# Minibinder variants against sulfurtransferase TusD

The target is the sulfurtransferase TusD from Alteromonadaceae.

Target sequence: MATFGLLVTHAPFEQQHAFTAYRFALSALALGHEIKGVFFYQAGVQNANSYQAGHSDEFNVHQAWVELSAQHGIPLNVCVTAANRRGVINAQDAKDNDRQGFNLTEPFIEVGLGDLVQLSQVSDRVIQF

Starting binder sequence: SPPTVEEIKAFLRYLFRRFHAELLKVREKQGSELVSKAIRDVESLFERLLPKTSLDALRVFMIVLEHYAEEIGDPDLKRVYEELDRDRRAFLQ

Predicted starting complex, target first:
């Protein structure tokens, strides 16, 4: 039994890195390991973007994270600076910047790099994708 | 052979001292809330990482340094970050 933190730095649909992170999480949980949380950084913040459209027959990595979090209580933490820079914003960010909409909602939450440090402190390993 | 915990701690202290010293120079040249925040965060996060350190903690600290080097945008700070990243790669050989 081990505990893992996941650091996701790639957007969905660009390559298989985000999907691989999700598959790693599923496999680790099936083997009796624990996922302490997922930290989305750089391009990885696009996993939190609820506005991404896809074909109905494509795997939706965003929804997969939502379901995984709901089933296992896994925190989904998004670097606030990386997200805002890339147009992934929550309701408060939209209000603060006079935007008409937002695309980052629960279970994804904005956090600082202190949360990545915390993740590394509570996990046996941090795996980067 | 992999580095010991003591070697990782020593290297983490080296990273902190080099980057922190440059942040202090940047604050003197162009003090701002962003630079002041970076100093506080680097100090606080270093203190949290040092007692329970690992190669993962080292990588996470490098991410913190990269983040502030990019956000502040000072050329000397970016150059120090790049040197420290090169030193990290050499340390891991």
């Amino acid at each position: 039994m081990a505990t893992f933190g996941l650091l996701v730095t790639h957007a969905p649909f660009e390559q298989q890195h985000a999907f691989t992170a999700y598959r790693f999480a599923l496999s680790a949980l099936a083997l009796g390991h624990e996922i302490k949380g997922v930290f989305f950084y750089q391009a990885g913040v696009q996993n939190a973007n609820s506005y991404q459209a896809g074909h109905s027959d494509e795997f939706n990595v965003h929804q997969a994270w939502v379901e995984l979090s709901a089933q296992h209580g896994i925190p989904l933490n998004v670097c606030v600076t990386a997200a805002n820079r890339r147009g992934v914003i929550n309701a408060q960010d939209a209000k603060d910047n006079d935007r008409q909409g937002f695309n980052l909602t629960e279970p994804f939450i904005e956090v600082g790099l202190g949360d990545l440090v915390q993740l590394s402190q509570v996990s046996d390993r941090v795996i980067q994708f | 052979s992999p580095p010991t915990v003591e070697e990782i701690k020593a290297f983490l202290r080296y990273l902190f001292r080099r980057f922190h010293a440059e942040l202090l120079k940047v604050r003197e040249k162009q003090g701002s809330e962003l630079v002041s925040k970076a100093i506080r965060d680097v100090e606080s996060l270093f203190e949290r990482l040092l007692p329970k350190t690992s190669l993962d903690a080292l990588r996470v600290f490098m991410i913190v340094l990269e983040h502030y080097a990019e956000e502040i945008g000072d050329p000397d700070l970016k150059r120090v970050y790049e040197e420290l990243d090169r030193d990290r790669r050499a340390f891991l050989q």

All structures and outcomes below are predictions from a structural model, plausible but untested by experiment.

## H67Q

H67, on helix 3 of the starting binder, rests against target residues T81 and L113. Replacing it with glutamine gives a large predicted loss. The model can no longer place the binder reliably, which suggests that the flat histidine ring provides a fit that a flexible amide cannot. The starting design remains the template for the next mutation.

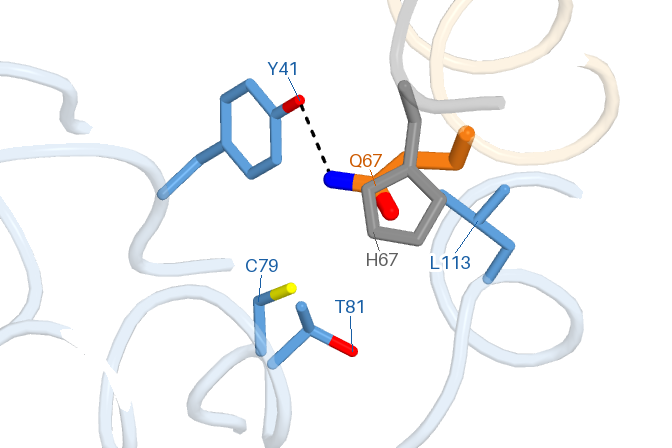
H67Q, with the old side chain in gray, the new one in orange, and target residues Y41, C79, T81 and L113 in blue. In every panel, a dashed line is a polar contact in that particular model; the text goes by what most predictions agree on, which may be fewer bonds.

## K52L

On binder helix 2, K52 only grazes the target's Q121. The leucine variant is predicted to bind more tightly. L52 packs against target S120 and Q121, and binder R48 also settles against Q121, although binder V60 loses contact with target V117. A compact nonpolar side chain probably covers this part of the target helix better than a long, charged one. This variant becomes the template.

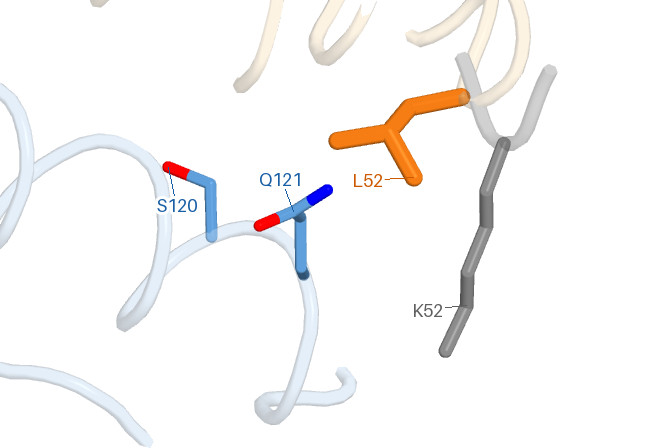
K52L beside target residues S120 and Q121.

## D56G

D56, on binder helix 3, lies against target R125 and V126, forming a salt bridge with the arginine and a hydrogen bond to the valine's backbone. With glycine here, the variant scores far below the template. Its placement on the target is uncertain. Removing the side chain likely takes away an anchor to the target strand, and glycine may also loosen the helix.

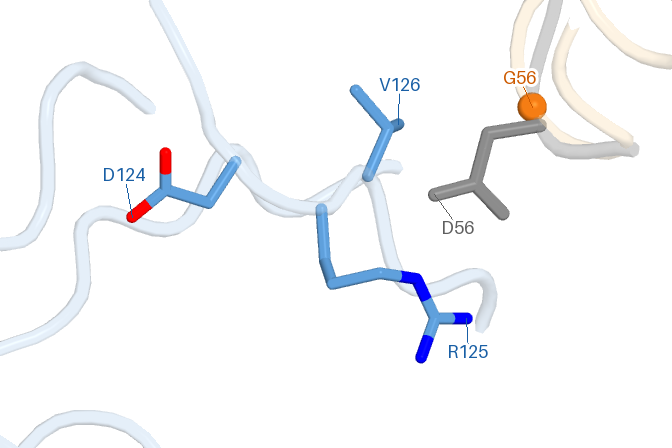
The D56G variant laid onto the template's pose, with target residues D124, R125 and V126.

## V60Y

In the template, V60 on helix 3 contacts the target's L116. Tyrosine makes this a much poorer predicted binder. No dependable bound arrangement emerges, perhaps because the large ring cannot fit where a small valine meets the target helix.

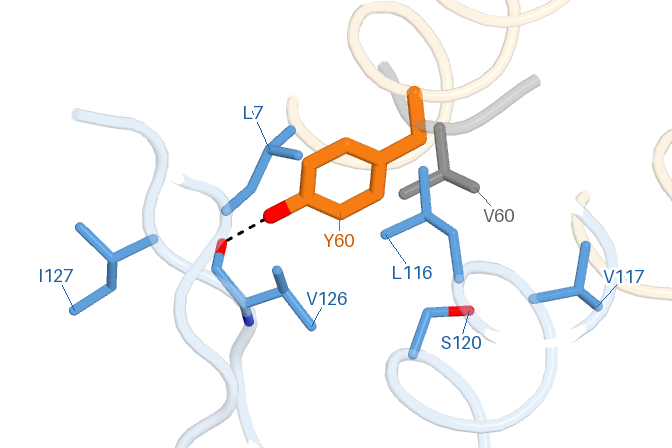
V60Y among target residues including L116, V117, S120 and V126.

## L45A

L45, on binder helix 2, leans on target V117. Trimming it to alanine yields a predicted gain. A45 makes only light contact with V117, while binder V60 regains its packing on that residue. The smaller side chain may let helix 3 sit more snugly against the target, so giving up one contact can benefit another. The template now carries K52L+L45A.

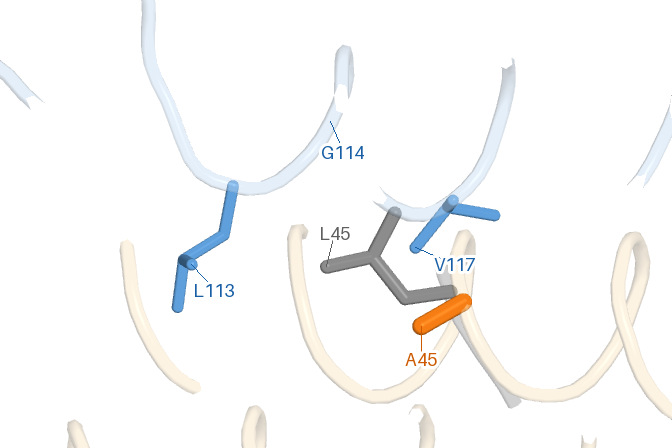
L45A near target residues L113, G114 and V117.

## D41E

D41 sits on binder helix 2 and has no persistent contact with the target. The glutamate variant scores about level with the template. E41 does not engage the target either, which is consistent with a neutral swap between two acids. Binder R59 picks up a contact with target Q128, to no evident benefit, and the mutation is not carried forward.

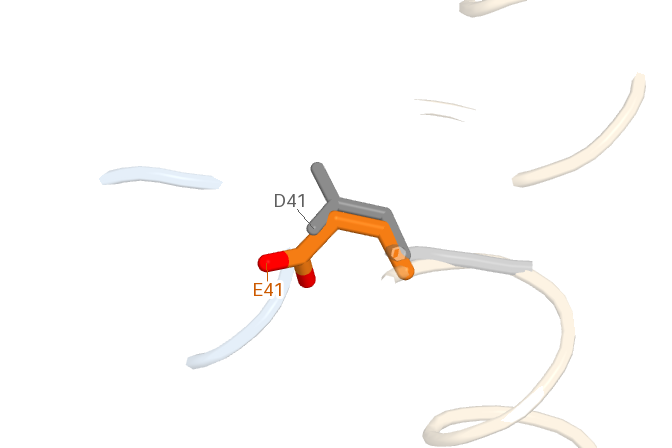
D41E, with no target residue near enough to be drawn.

## D56N

This mutation puts a neutral amide in place of the binder acid that pairs with target R125 and hydrogen-bonds to the V126 backbone. The variant is predicted to bind far more weakly. N56 still touches V126, but the hydrogen bond and all contact with R125 disappear. Since asparagine is nearly the same size as aspartate, the charged carboxylate appears to matter.

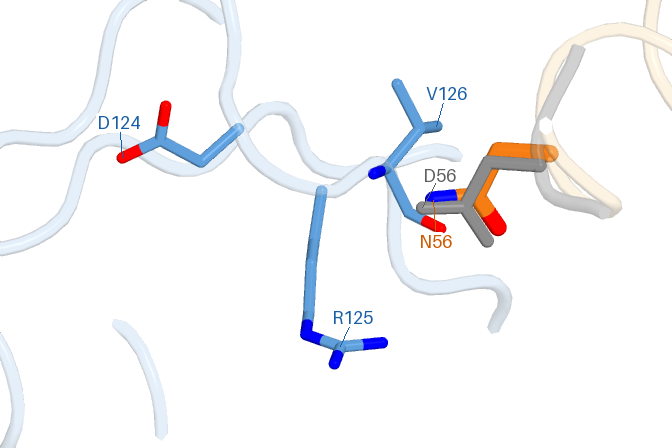
D56N facing target residues D124, R125 and V126.

## D56F

Here an aromatic ring replaces the binder aspartate that grips target R125 and V126. The predicted loss is large. F56 packs against target L7 and V126 but makes neither polar link, and binder R59 also loses its hydrogen bond to the V126 backbone. Binder I63 gains a contact with target L113, yet the added nonpolar packing seems unable to repay what is lost along the strand.

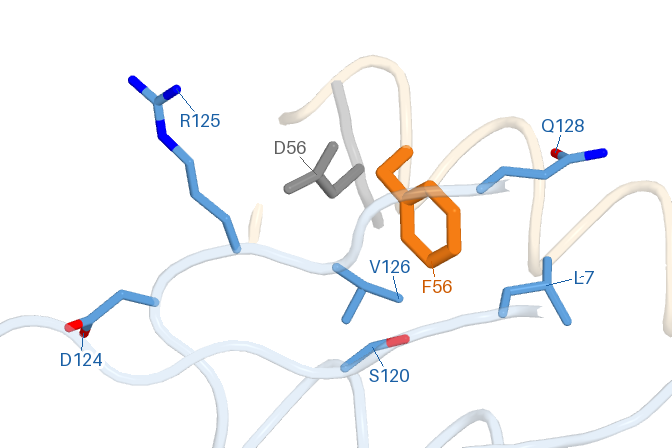
D56F with nearby target residues, including L7, R125 and V126.

## D56L

Leucine branches at the same point as binder D56, the partner of target R125 and V126, but is entirely nonpolar. This variant is predicted to bind much worse. L56 keeps only the packing on V126, and binder L52 slips away from target Q121. A similar outline is apparently no substitute for the salt bridge and hydrogen bond.

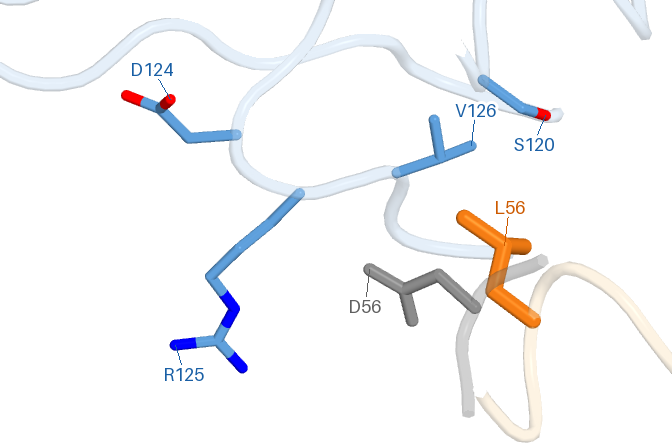
D56L next to target residues S120, D124, R125 and V126.

## L52V

The template's L52 spans target S120 and Q121. Shortening it to valine leaves predicted binding essentially unchanged. V52 reaches only Q121, while binder R48 gains a backbone hydrogen bond with that same residue. The position seems to accept either of these modest aliphatic side chains. The template keeps leucine.

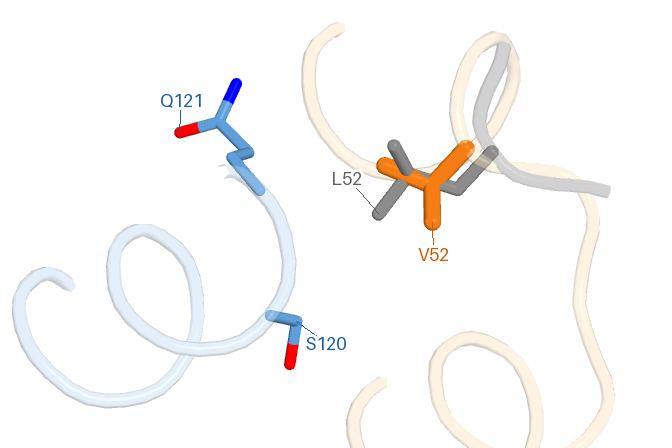
L52V alongside target residues S120 and Q121.

## V60L

Binder V60 now nestles against both L116 and V117 of the target, and leucine adds a single carbon. The variant scores far below the template. L60 retains L116 and reaches target S120 and V126, but leaves V117. As with tyrosine, the likely problem is bulk: a longer side chain can touch new residues while spoiling a close fit between helices.

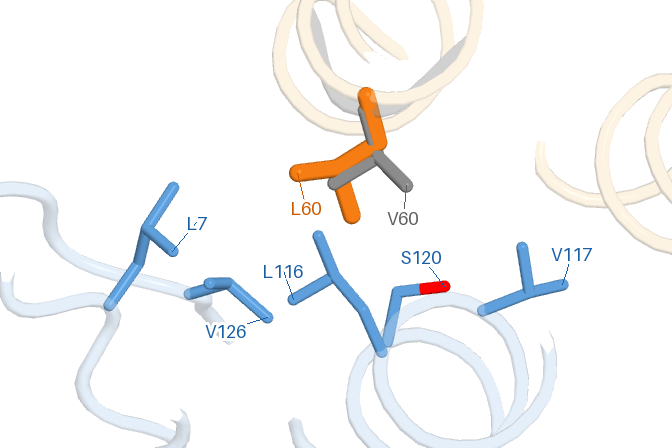
V60L surrounded by target residues L7, L116, V117, S120 and V126.

## I63W

I63, on binder helix 3, packs against target Y41 and L116. Tryptophan here brings a large predicted loss. The model does not settle on a trustworthy complex, so the new contacts are unknown. The indole is probably too big for the space that isoleucine fills.

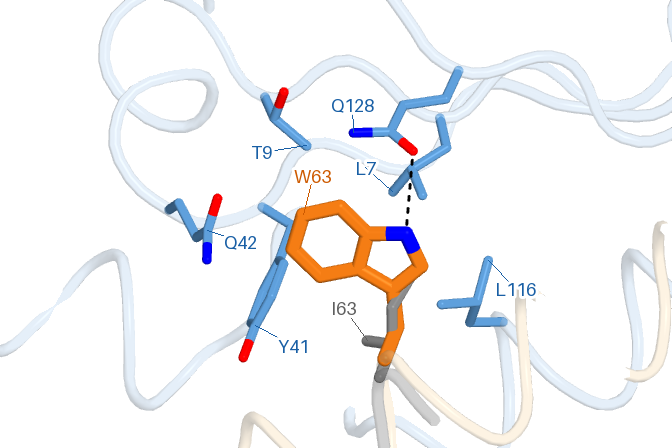
I63W with target residues including Y41, Q42 and L116.

## R59E

R59, on binder helix 3, hydrogen-bonds to the backbone of target V126 but brings its positive charge close to target R125. Reversing the charge produces no clear predicted gain or loss. E59 has no lasting contact with the target, so relief from repulsion may roughly cancel the lost hydrogen bond. Arginine stays in the template.

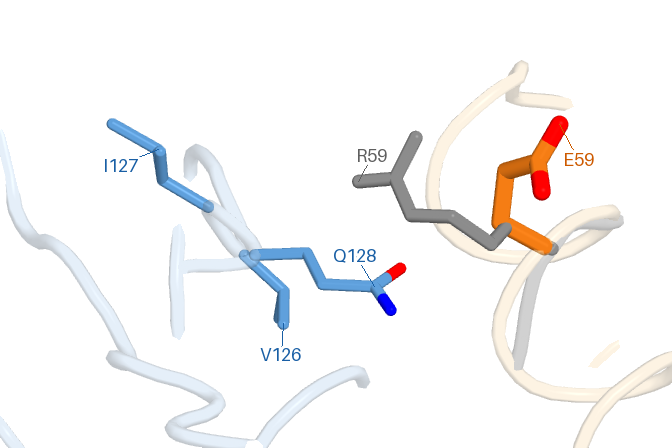
R59E near target residues V126, I127 and Q128.

## D56E

Glutamate preserves the charge with which binder D56 meets the target strand at R125 and V126, and extends it by one methylene group. The result is a much poorer predicted binder. E56 keeps the salt bridge and the backbone hydrogen bond, losing only the packing on V126. That hardly explains the size of the drop. Taken with the other mutations here, it suggests that the site needs both a negative charge and aspartate's short reach.

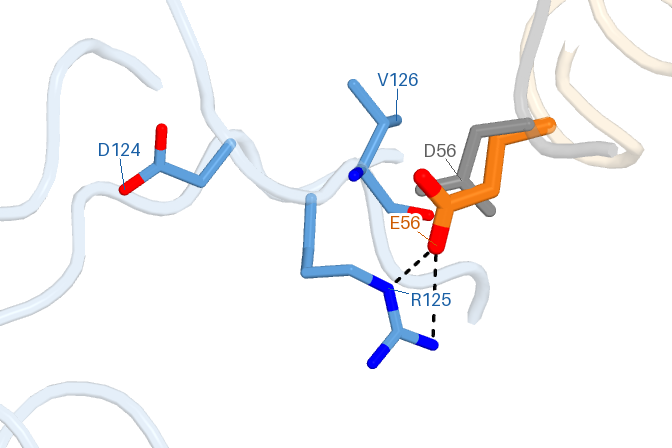
D56E opposite target residues D124, R125 and V126.

## I63K

This mutation introduces a charge where binder I63 meets target Y41 and L116. The variant is predicted to bind more weakly. K63 stays on Y41 and hydrogen-bonds to target Q42, as does binder E66, but contact with L116 is gone. Binder R59 trades its hydrogen bond to target V126 for packing on Q128. The new polar contacts probably fall short of replacing isoleucine's hydrophobic fit.

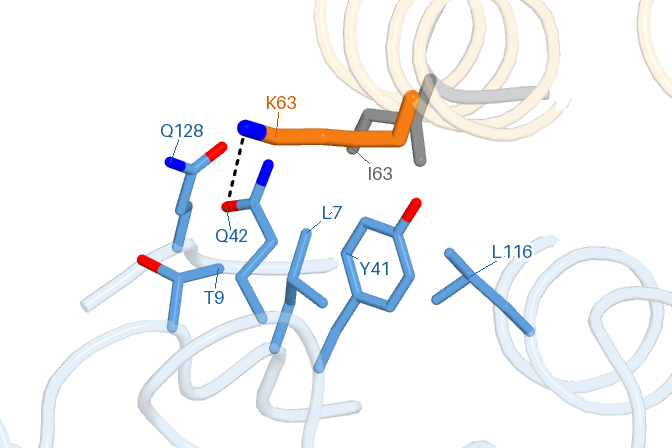
I63K amid target residues including Y41, Q42, L116 and Q128.

## L52Y

Tyrosine replaces the binder leucine that covers target S120 and Q121. This variant scores below the template. Y52 finds no stable contact with the target, although binder R48 adds a backbone hydrogen bond with Q121. The rigid ring may be unable to lie against a surface that accommodates leucine or valine.

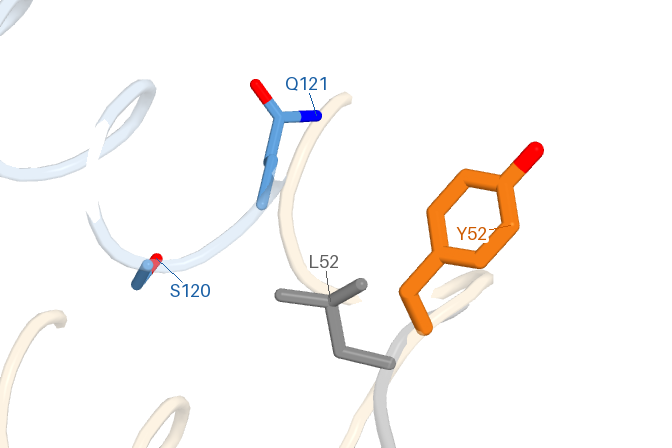
L52Y by target residues S120 and Q121.

## L49F

L49, on binder helix 2, sits against target V117. With phenylalanine, the design is predicted to bind far worse. F49 touches both V117 and S120 on the target, but binder L52 loses S120 and binder V60 loses V117. The ring seems to take up its space at the expense of its neighbors.

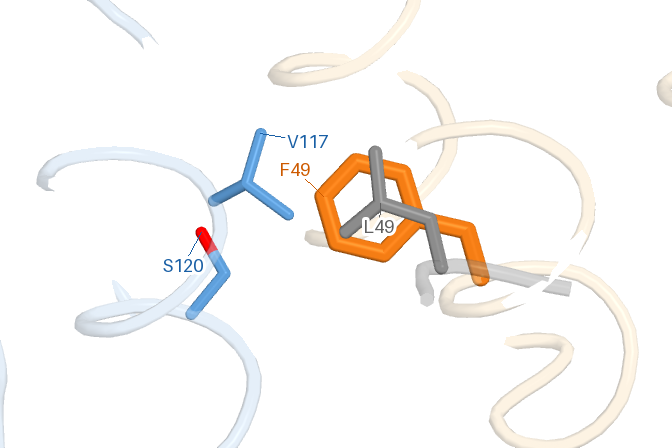
L49F against target residues V117 and S120.

## V64W

In the template, V64 on helix 3 only brushes target L113 and V117. Enlarging it to tryptophan causes a large predicted loss. W64 packs on target L113, G114 and V117 and hydrogen-bonds to the L113 backbone, while binder R59, I63 and E66 gain contacts too. These additions do not account for the outcome, though fitting so large a ring between the helices may strain the complex.

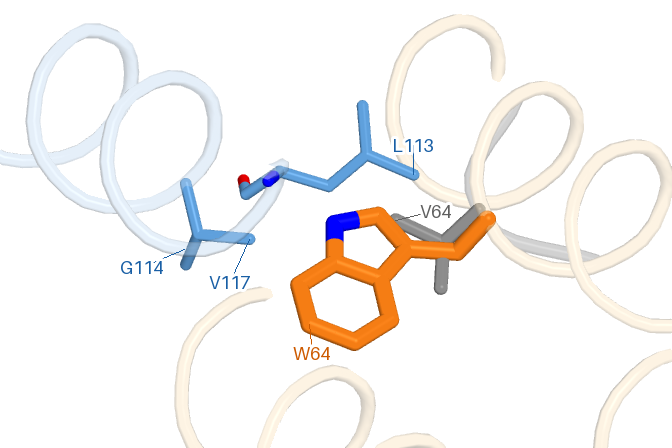
V64W beside target residues L113, G114 and V117.

## R48L

R48, on binder helix 2, lies along target V117 and Q121 and hydrogen-bonds to the latter. The leucine variant is a poorer predicted binder. L48 preserves the packing on both residues but loses the hydrogen bond, which suggests that arginine's polar tip contributes alongside its aliphatic stem.

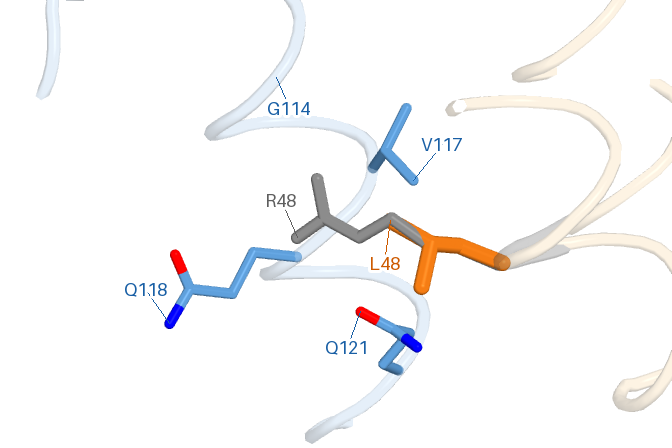
R48L with target residues G114, V117, Q118 and Q121.

## L45A+K52L

The best design in the series carries L45A+K52L. It is predicted to bind far more tightly than the starting design, and its interface is modelled with confidence.

Final binder sequence: SPPTVEEIKAFLRYLFRRFHAELLKVREKQGSELVSKAIRDVESAFERLLPLTSLDALRVFMIVLEHYAEEIGDPDLKRVYEELDRDRRAFLQ

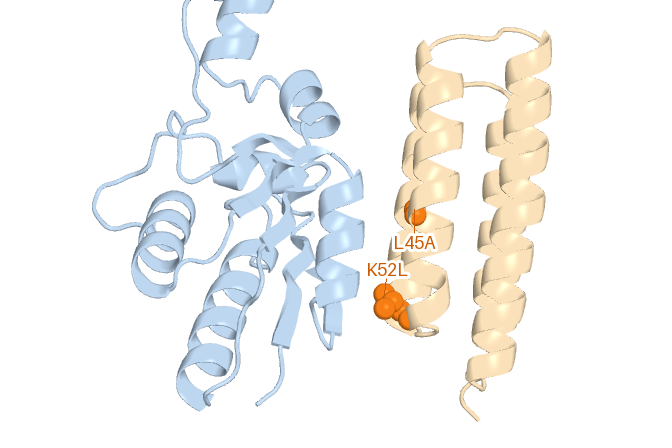
The whole final complex, with the target in pale blue, the binder in pale orange and the mutated side chains A45 and L52 as orange spheres.

## What the predictions favor against TusD

On binder helix 3, the predictions favor a polar anchor followed by closely fitted side chains. Aspartate at 56 engages target R125 and the V126 backbone, and none of its tested replacements comes close, even glutamate. Binder V60 suits target L116 and V117, binder I63 gives a nonpolar fit to Y41 and L116, and the ring of binder H67 rests on T81 and L113 while hydrogen-bonding to Y41.

On binder helix 2, they favor a small alanine at 45, leucine at 49 against target V117, and leucine or valine at 52 near target Q121, with arginine at 48 to hydrogen-bond to that glutamine. Binder positions 41 and 59 both tolerate glutamate.

The changes to avoid are extra bulk at binder positions 49, 60, 63 and 64, tyrosine at 52, lysine at 52 or 63, and the loss of D56 or H67. Predicted binding to this surface appears to depend more on side chains of well-matched size and chemistry than on additional contacts.